Designing a nanobody against mouse non-secretory ribonuclease

The target is mouse non-secretory ribonuclease: QAQILSQKFYTQHIYNSTYPRCDAVMRVVNRYRPRCKDINTFLHTSFADVVAVCGHPNITCNNLTRKNCHASSFQVFITFCNLTMPTRICTQCRYQTTGSVKYYRVACENRTPQDTPMYPVVPVHLDGTF

The starting nanobody, numbered sequentially like the target, is: DVQLVESGGGLVQPGGSLRLSCAASGFTFSDRWMGWFRQAPGKEREFIGAIEPPGDLTYYAVSEKGRFTISRDNSKNTLYLQMNSLRPEDTAVYYCAADRGPRFGGRIKSFLYWGQGTLVTVSS

Computed backbone of the complex, before any changes:
């Protein structure tokens, strides 16, 4: 399921300028969820750029038990989404959209057979921003 | 030709306020990410903040902590930086910047066009 995780990472965390506000983009994130995600972070960067961050030195992740995290070397624009109006139909939840500029830390794993062979290591989790 | 011309710099006392303007021409202003940078003597150029078109969402470097406000007036093709509670550490040349194009907007590294800068000096 690691290939699913890297595709989930893309969907949840790579900013798409077609949907600059959280109300719109979180419909995609929430589509198959039993309830709307409370908080979500989008990085204004490309998937390829995040893959490159996987090549940075290993650091300890926030949970202190895994050491497969990697920090970005540059700050990126961040779009934060905070749930303000939950609904029974998860594609109709409303969010507050806020912007910031931060470094990010991702957890990376070896690709699975379902991943593109171009990237031997892929991001699977956004560990945090700082 | 893309042109960005900053104005409004000058000498101001600590604790004071200053409003910088950036007149833009040569591109469609209302669909372009715009930003402010500064460079203090002996330091590298520093990102201050940016504003997403058409103008509703702003992004600030953490160091500003709410003292600076970016706004834009698309009818006048003008970007603004309101600076309050100025400190001697804010002394720098301030630069207006424009993103390379709408397709690549929203990334710090995509700011390709720059003005010549306006000097702000904060001193008693």
């Amino acid at each position: 399921q690691a290939q699913i995780l890297s595709q989930k990472f893309y969907t949840q965390h790579i900013y798409n300028s077609t949907y600059p506000r959280c109300d719109a983009v979180m419909r995609v994130v929430n589509r198959y969820r039993p309830r709307c995600k409370d908080i979500n972070t989008f990085l204004h960067t490309s998937f390829a750029d995040v893959v490159a961050v996987c090549g940075h030195p290993n650091i300890t992740c926030n949970n202190l038990t895994r050491k497969n995290c990697h920090a970005s070397s540059f700050q990126v624009f961040i779009t934060f989404c905070n749930l303000t109006m939950p609904t029974r139909i998860c594609t109709q939840c409303r969010y507050q959209t806020t912007g910031s500029v931060k470094y990010y830390r991702v957890a990376c794993e070896n690709r699975t057979p379902q991943d593109t062979p171009m990237y031997p290591v892929v991001p699977v989790h956004l560990d945090g921003t700082f | 030709d893309v042109q960005l011309v900053e104005s409004g710099g000058g000498l101001v006392q600590p604790g004071g306020s200053l409003r910088l303007s950036c007149a833009a021409s040569g591109f469609t202003f209302s669909d372009r990410w715009m930003g402010w940078f500064r460079q203090a003597p002996g330091k590298e150029r520093e990102f201050i903040g940016a504003i997403e078109p058409p103008g509703d969402l702003t992004y600030y470097a953490v160091s500003e902590k709410g003292r600076f406000t970016i706004s834009r007036d698309n009818s006048k093709n003008t970007l603004y930086l309101q600076m309050n509670s100025l400190r001697p550490e804010d002394t720098a040349v301030y630069y207006c910047a424009a993103d390379r194009g709408p397709r690549f907007g929203g990334r710090i590294k995509s700011f390709l066009y720059w003005g010549q800068g306006t000097l702000v000096t904060v001193s008693s």

All structures and effects on binding described here are computational predictions, not measurements.

What happens if the binder takes D56→E and Y59→S in CDR2, along with R107→H in CDR3? The result is a large predicted loss. Originally, D56 grazes the target's R21, Y59 rests against its H44, F77, G99 and S100, and R107 lies against its H44 and T45. The variant cannot be placed reliably, and no single substitution can be blamed.

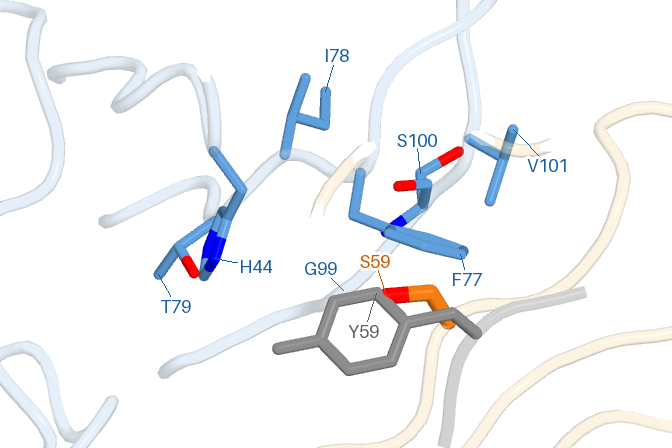
Y59→S near target H44, F77 and G99, with the old side chain gray, the new one orange and target residues blue. Dashes in these pictures mark polar contacts in a single prediction; the text counts only contacts that most of the models share.

How does G106→D in CDR3 fare? It is predicted to bind far worse. The glycine backbone hydrogen-bonds to target H44, and with aspartate no dependable binding arrangement emerges. This stretch of loop may have no room for a side chain.

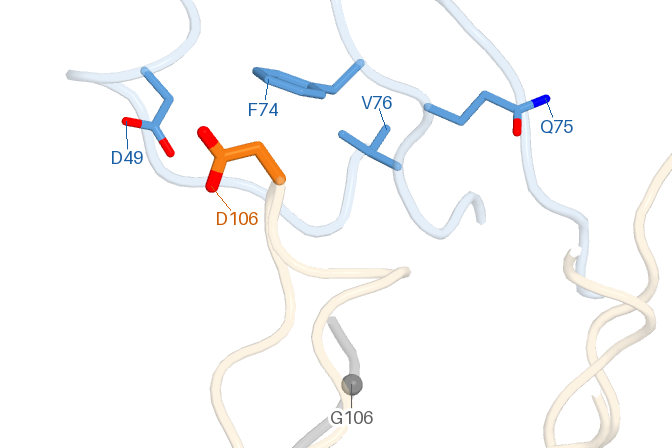
G106→D, with the old binder overlaid on the new pose, near target D49, F74, Q75 and V76.

What about Y59→I on its own? This brings a large predicted loss and leaves the binder's position uncertain. Isoleucine is hydrophobic, but its short, branched shape probably cannot replace a flat ring against target H44 and F77.

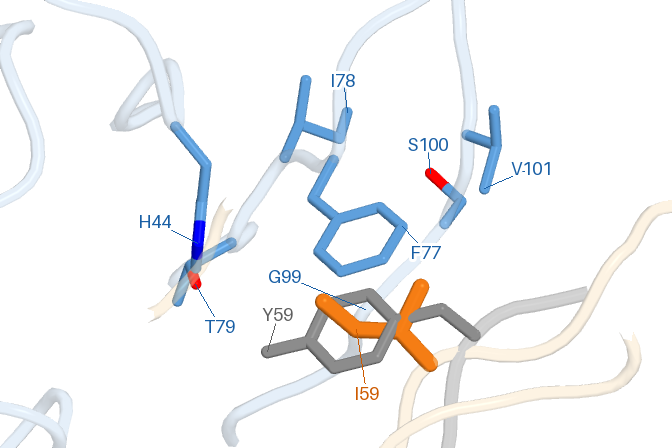
Y59→I beside target H44, F77, G99 and S100.

What does P102→G in CDR3 do? It gives a predicted gain, and this variant becomes the parent sequence. Neither residue holds a steady contact with the target. Elsewhere, binder I108 picks up target V76, while salt bridges from binder E52 and K109 to target R21 and D49, respectively, disappear. Glycine may let the loop settle differently, though the contacts offer no direct explanation.

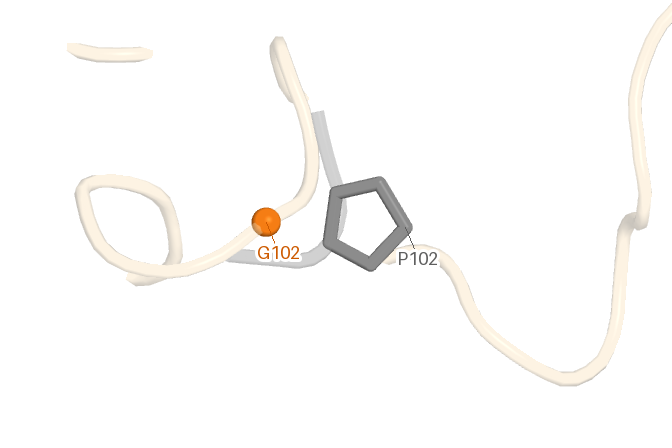
P102→G, with no target residue near enough to draw.

And L57→I in CDR2? The variant is predicted to bind better and takes over as the parent sequence. Leucine touches target T97 and T98, whereas isoleucine keeps only T97, and binder E52 recovers its salt bridge to target R21. Moving the side chain's branch point may help its neighbors fit.

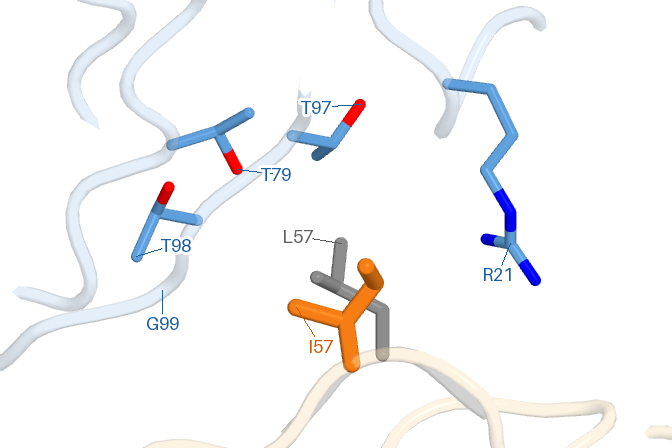
L57→I near target R21, T97 and T98.

What follows from K109→W in CDR3? A predicted loss. The lysine has no stable partner in the parent sequence, while tryptophan reaches target F74, and CDR2 adds contacts with target Y15 and R21. However, the binder gives up the E52 salt bridge, the G106 hydrogen bond to target H44 and R107's contact with target T45, which apparently outweighs the additions.

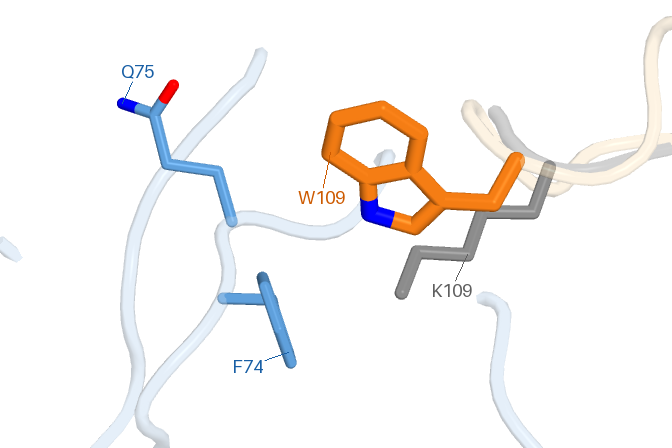
K109→W beside target F74 and Q75.

How does the binder respond to E52→W in CDR2? Predicted binding is essentially unchanged, and the parent sequence stays. The salt bridge to target R21 gives way to packing against P20 and R21. An indole ring can lie along proline and arginine, so this may be an even trade.

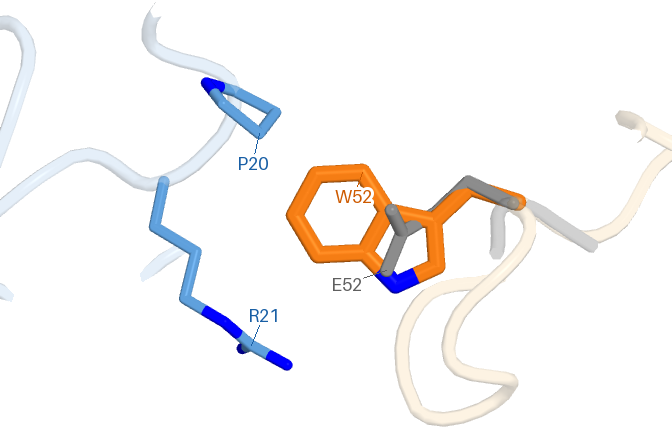
E52→W beside target P20 and R21.

What would you expect from G106→T? The predicted loss is large. Threonine touches target F77, but the backbone bond to target H44 goes, as does packing on target S46 and V76. New CDR3 contacts with target T18 and D49 do not compensate. Together with the aspartate result, this suggests a need for glycine's small size or backbone freedom.

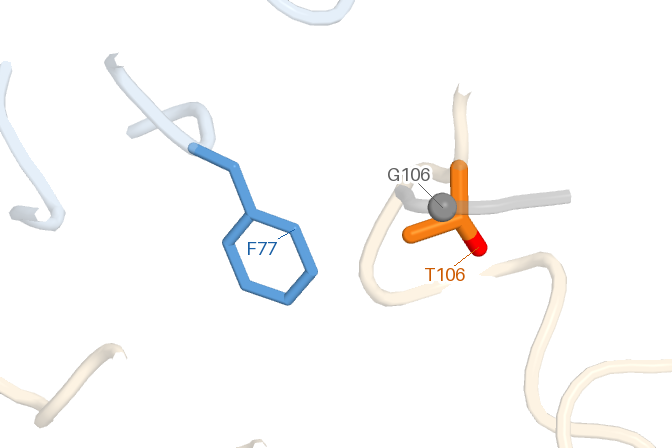
G106→T beside target F77.

Next door, what does R107→G do? It is predicted to bind much worse. Arginine stretches along target H44, T45 and S46, whereas glycine only brushes H44 and F77. The binder finds contacts with target N16, T18 and Y19 but loses the G106 hydrogen bond, the E52 salt bridge and I108's hold on target V76. The long side chain plausibly helps seat the whole loop.

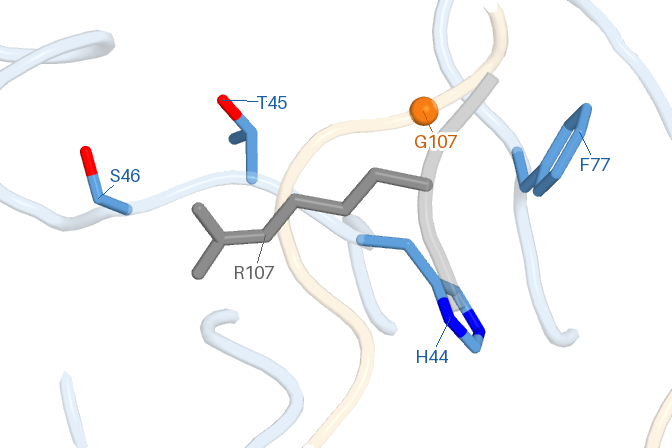
R107→G near target H44, T45, S46 and F77.

What if W33→I in CDR1 accompanies R107→F and I108→G in CDR3? A large predicted loss follows, with no trustworthy model of the complex. In the parent sequence, W33 meets target H44 and F77, R107 covers target H44 through S46, and I108 meets target V76 and F77. Much of the packing is altered at once, so the individual effects cannot be separated.

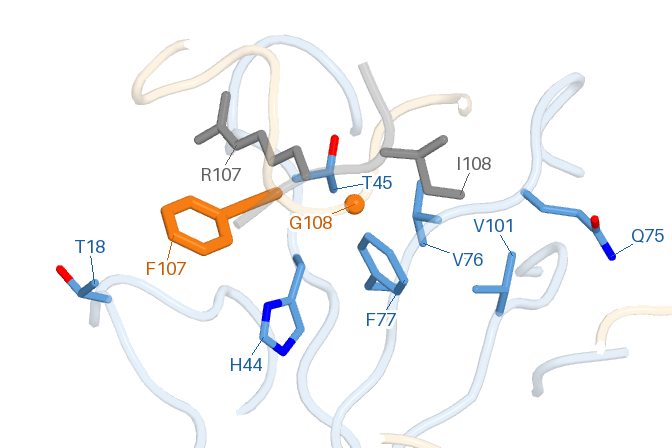
R107→F and I108→G near target H44, T45, V76 and F77.

Where does Y59→T lead? To a large predicted loss and an unresolved binding position. In the current parent sequence, tyrosine hydrogen-bonds to target T79 as well as packing with its ring. Threonine also carries a hydroxyl, but probably holds it too close to the backbone to reach.

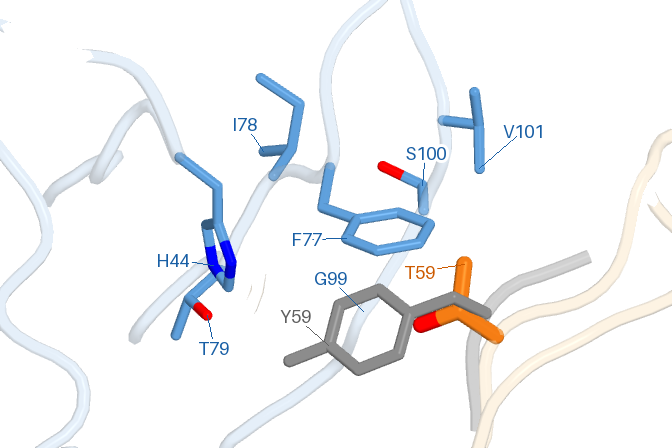
Y59→T near target H44, F77 and T79.

How does I108→G behave alone? It is predicted to bind far worse. Isoleucine's packing against target V76 and F77 shrinks to a glancing touch on F77, and binder F111 loses F77 too. The E52 salt bridge also goes, while binder R107 gains hydrogen bonds to the target backbone at Y15 and T45. This hydrophobic patch seems to need nonpolar bulk against it.

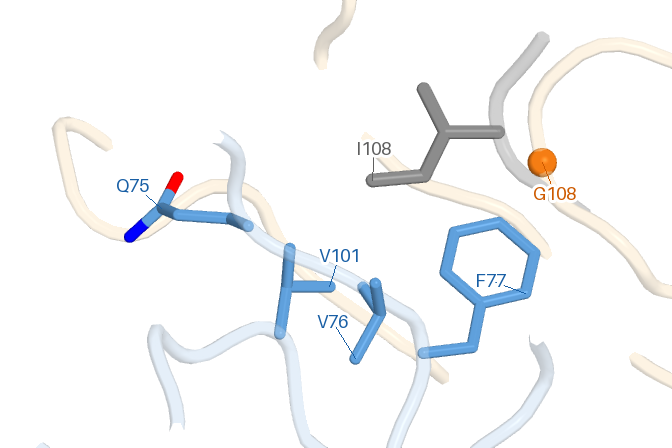
I108→G near target Q75, V76, F77 and V101.

What comes of T58→S in CDR2? Probably a predicted loss, so threonine stays. Both residues merely skim target G99, and the contacts do not explain why removing a methyl group would matter.

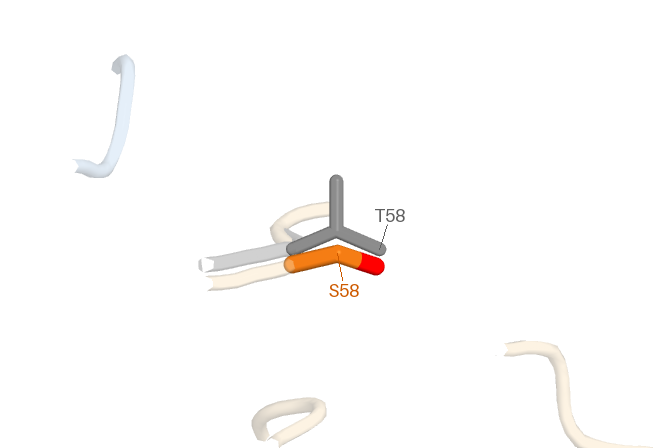
T58→S, with no target residue within drawing distance.

How about Y59→N? The variant is predicted to bind much worse, and its placement is unreliable. Asparagine can form hydrogen bonds but, like isoleucine and threonine, lacks the reach and aromatic face that appear to suit target H44, F77 and T79.

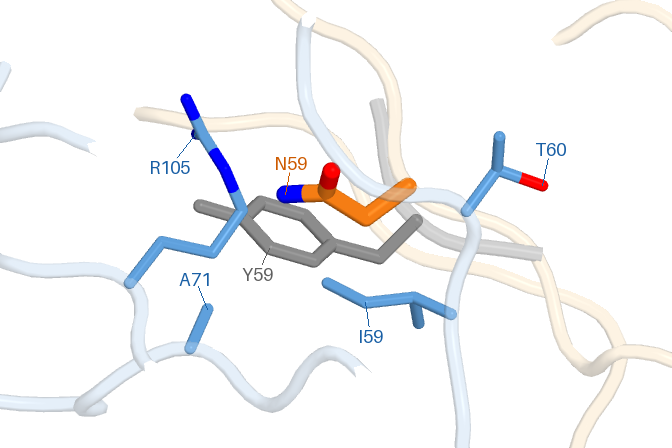
Y59→N, with the old binder overlaid on the new pose, near target I59, T60, A71 and R105.

What is the effect of R107→L? A large predicted loss, without a convincing bound structure. Target H44, T45 and S46 form a polar stretch, which may suit long, flexible arginine better than a shorter, purely hydrophobic side chain.

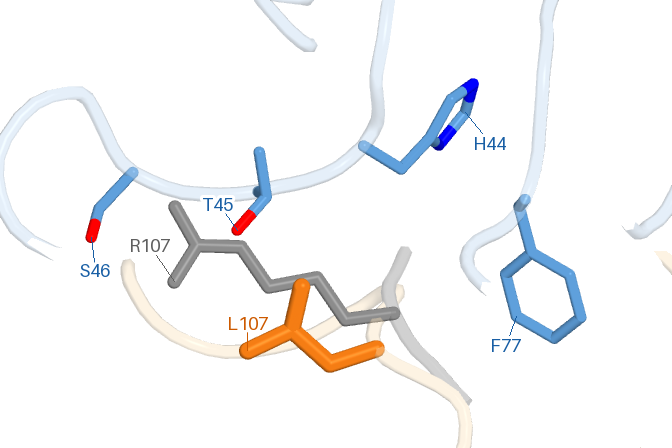
R107→L near target H44, T45, S46 and F77.

What happens when R107→L comes with E52→N and I108→P? There is a predicted loss against the parent sequence, though a smaller one than for R107→L alone. Leucine settles on target F77, N52 and P108 have no lasting contacts, and the G106 hydrogen bond is gone. Binder R103 now hydrogen-bonds to target N16, S17 and T18, which may partly compensate.

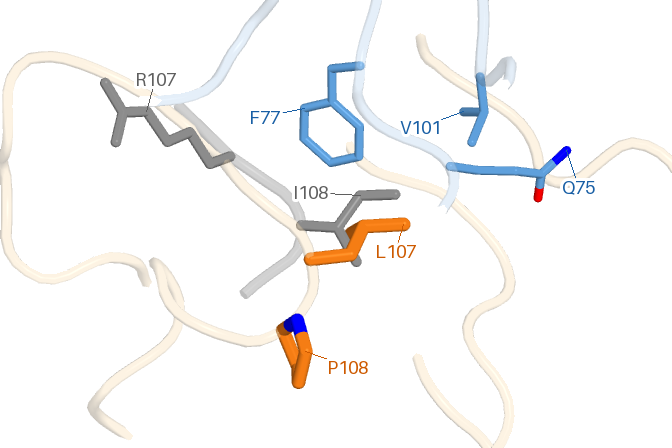
R107→L and I108→P, with the old binder overlaid on the new pose, near target Q75, F77 and V101.

What do W33→F, E52→N and G102→P do together? They give a predicted gain, and the variant becomes the parent sequence. The smaller ring at position 33 keeps target H44 and exchanges F77 for Y15. N52 gives up the salt bridge to target R21, and binder Y59 loses target S100. The restored proline makes a backbone hydrogen bond to target S17, which glycine only grazed. The new ring fit or a stiffer loop may help, but none of these substitutions is isolated here, and glycine was preferred at 102 in the earlier setting.

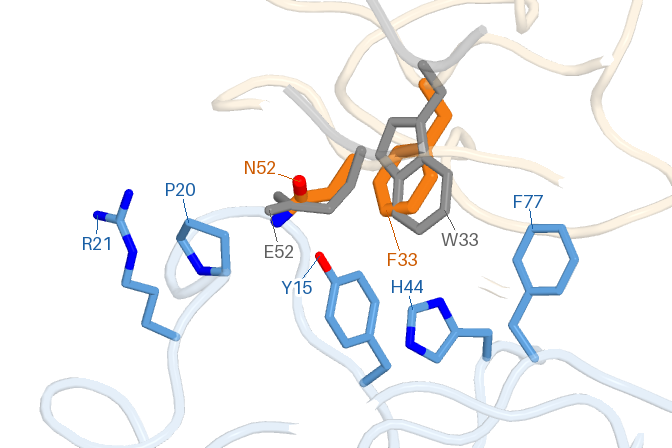
W33→F and E52→N near target Y15, R21, H44 and F77.

This variant is the best overall and is predicted to bind far better than the start. It carries W33→F, E52→N and L57→I, with position 102 back at proline.

Its sequence is: DVQLVESGGGLVQPGGSLRLSCAASGFTFSDRFMGWFRQAPGKEREFIGAINPPGDITYYAVSEKGRFTISRDNSKNTLYLQMNSLRPEDTAVYYCAADRGPRFGGRIKSFLYWGQGTLVTVSS

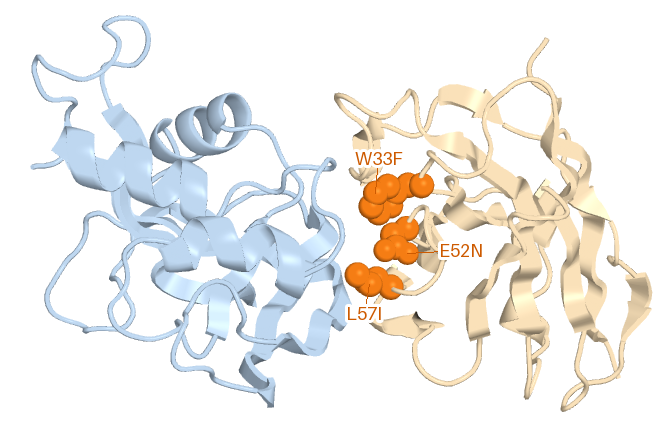
The whole final complex, with the target pale blue, the binder pale orange and side chains that differ from the start as orange spheres.

What, then, does this target want from a binder? The predictions favor aromatic and aliphatic side chains around target F77, supplied by framework F47, by A50 and Y59 in CDR2, and by I108 and F111 in CDR3. Tyrosine at 59 also reaches target H44 and T79, and isoleucine at 108 covers target V76. Along target H44 through S46, they favor glycine at binder position 106 for its backbone hydrogen bond and arginine at 107 for its extended packing.

There is more latitude elsewhere in the binder. Both tryptophan and phenylalanine appear at 33 in favored designs, isoleucine is preferred to leucine at 57, and the choice at 102 may depend on the surrounding sequence. Position 52 need not be acidic, and in the best design binder D56 pairs with target R21 instead. The predictions argue against removing the ring at 59, adding a side chain at 106, shortening 107, stripping 108 to glycine or placing tryptophan at 109. In these variants, new contacts elsewhere do not make up for losing the backbone bond to target H44 or I108's packing on target V76 and F77.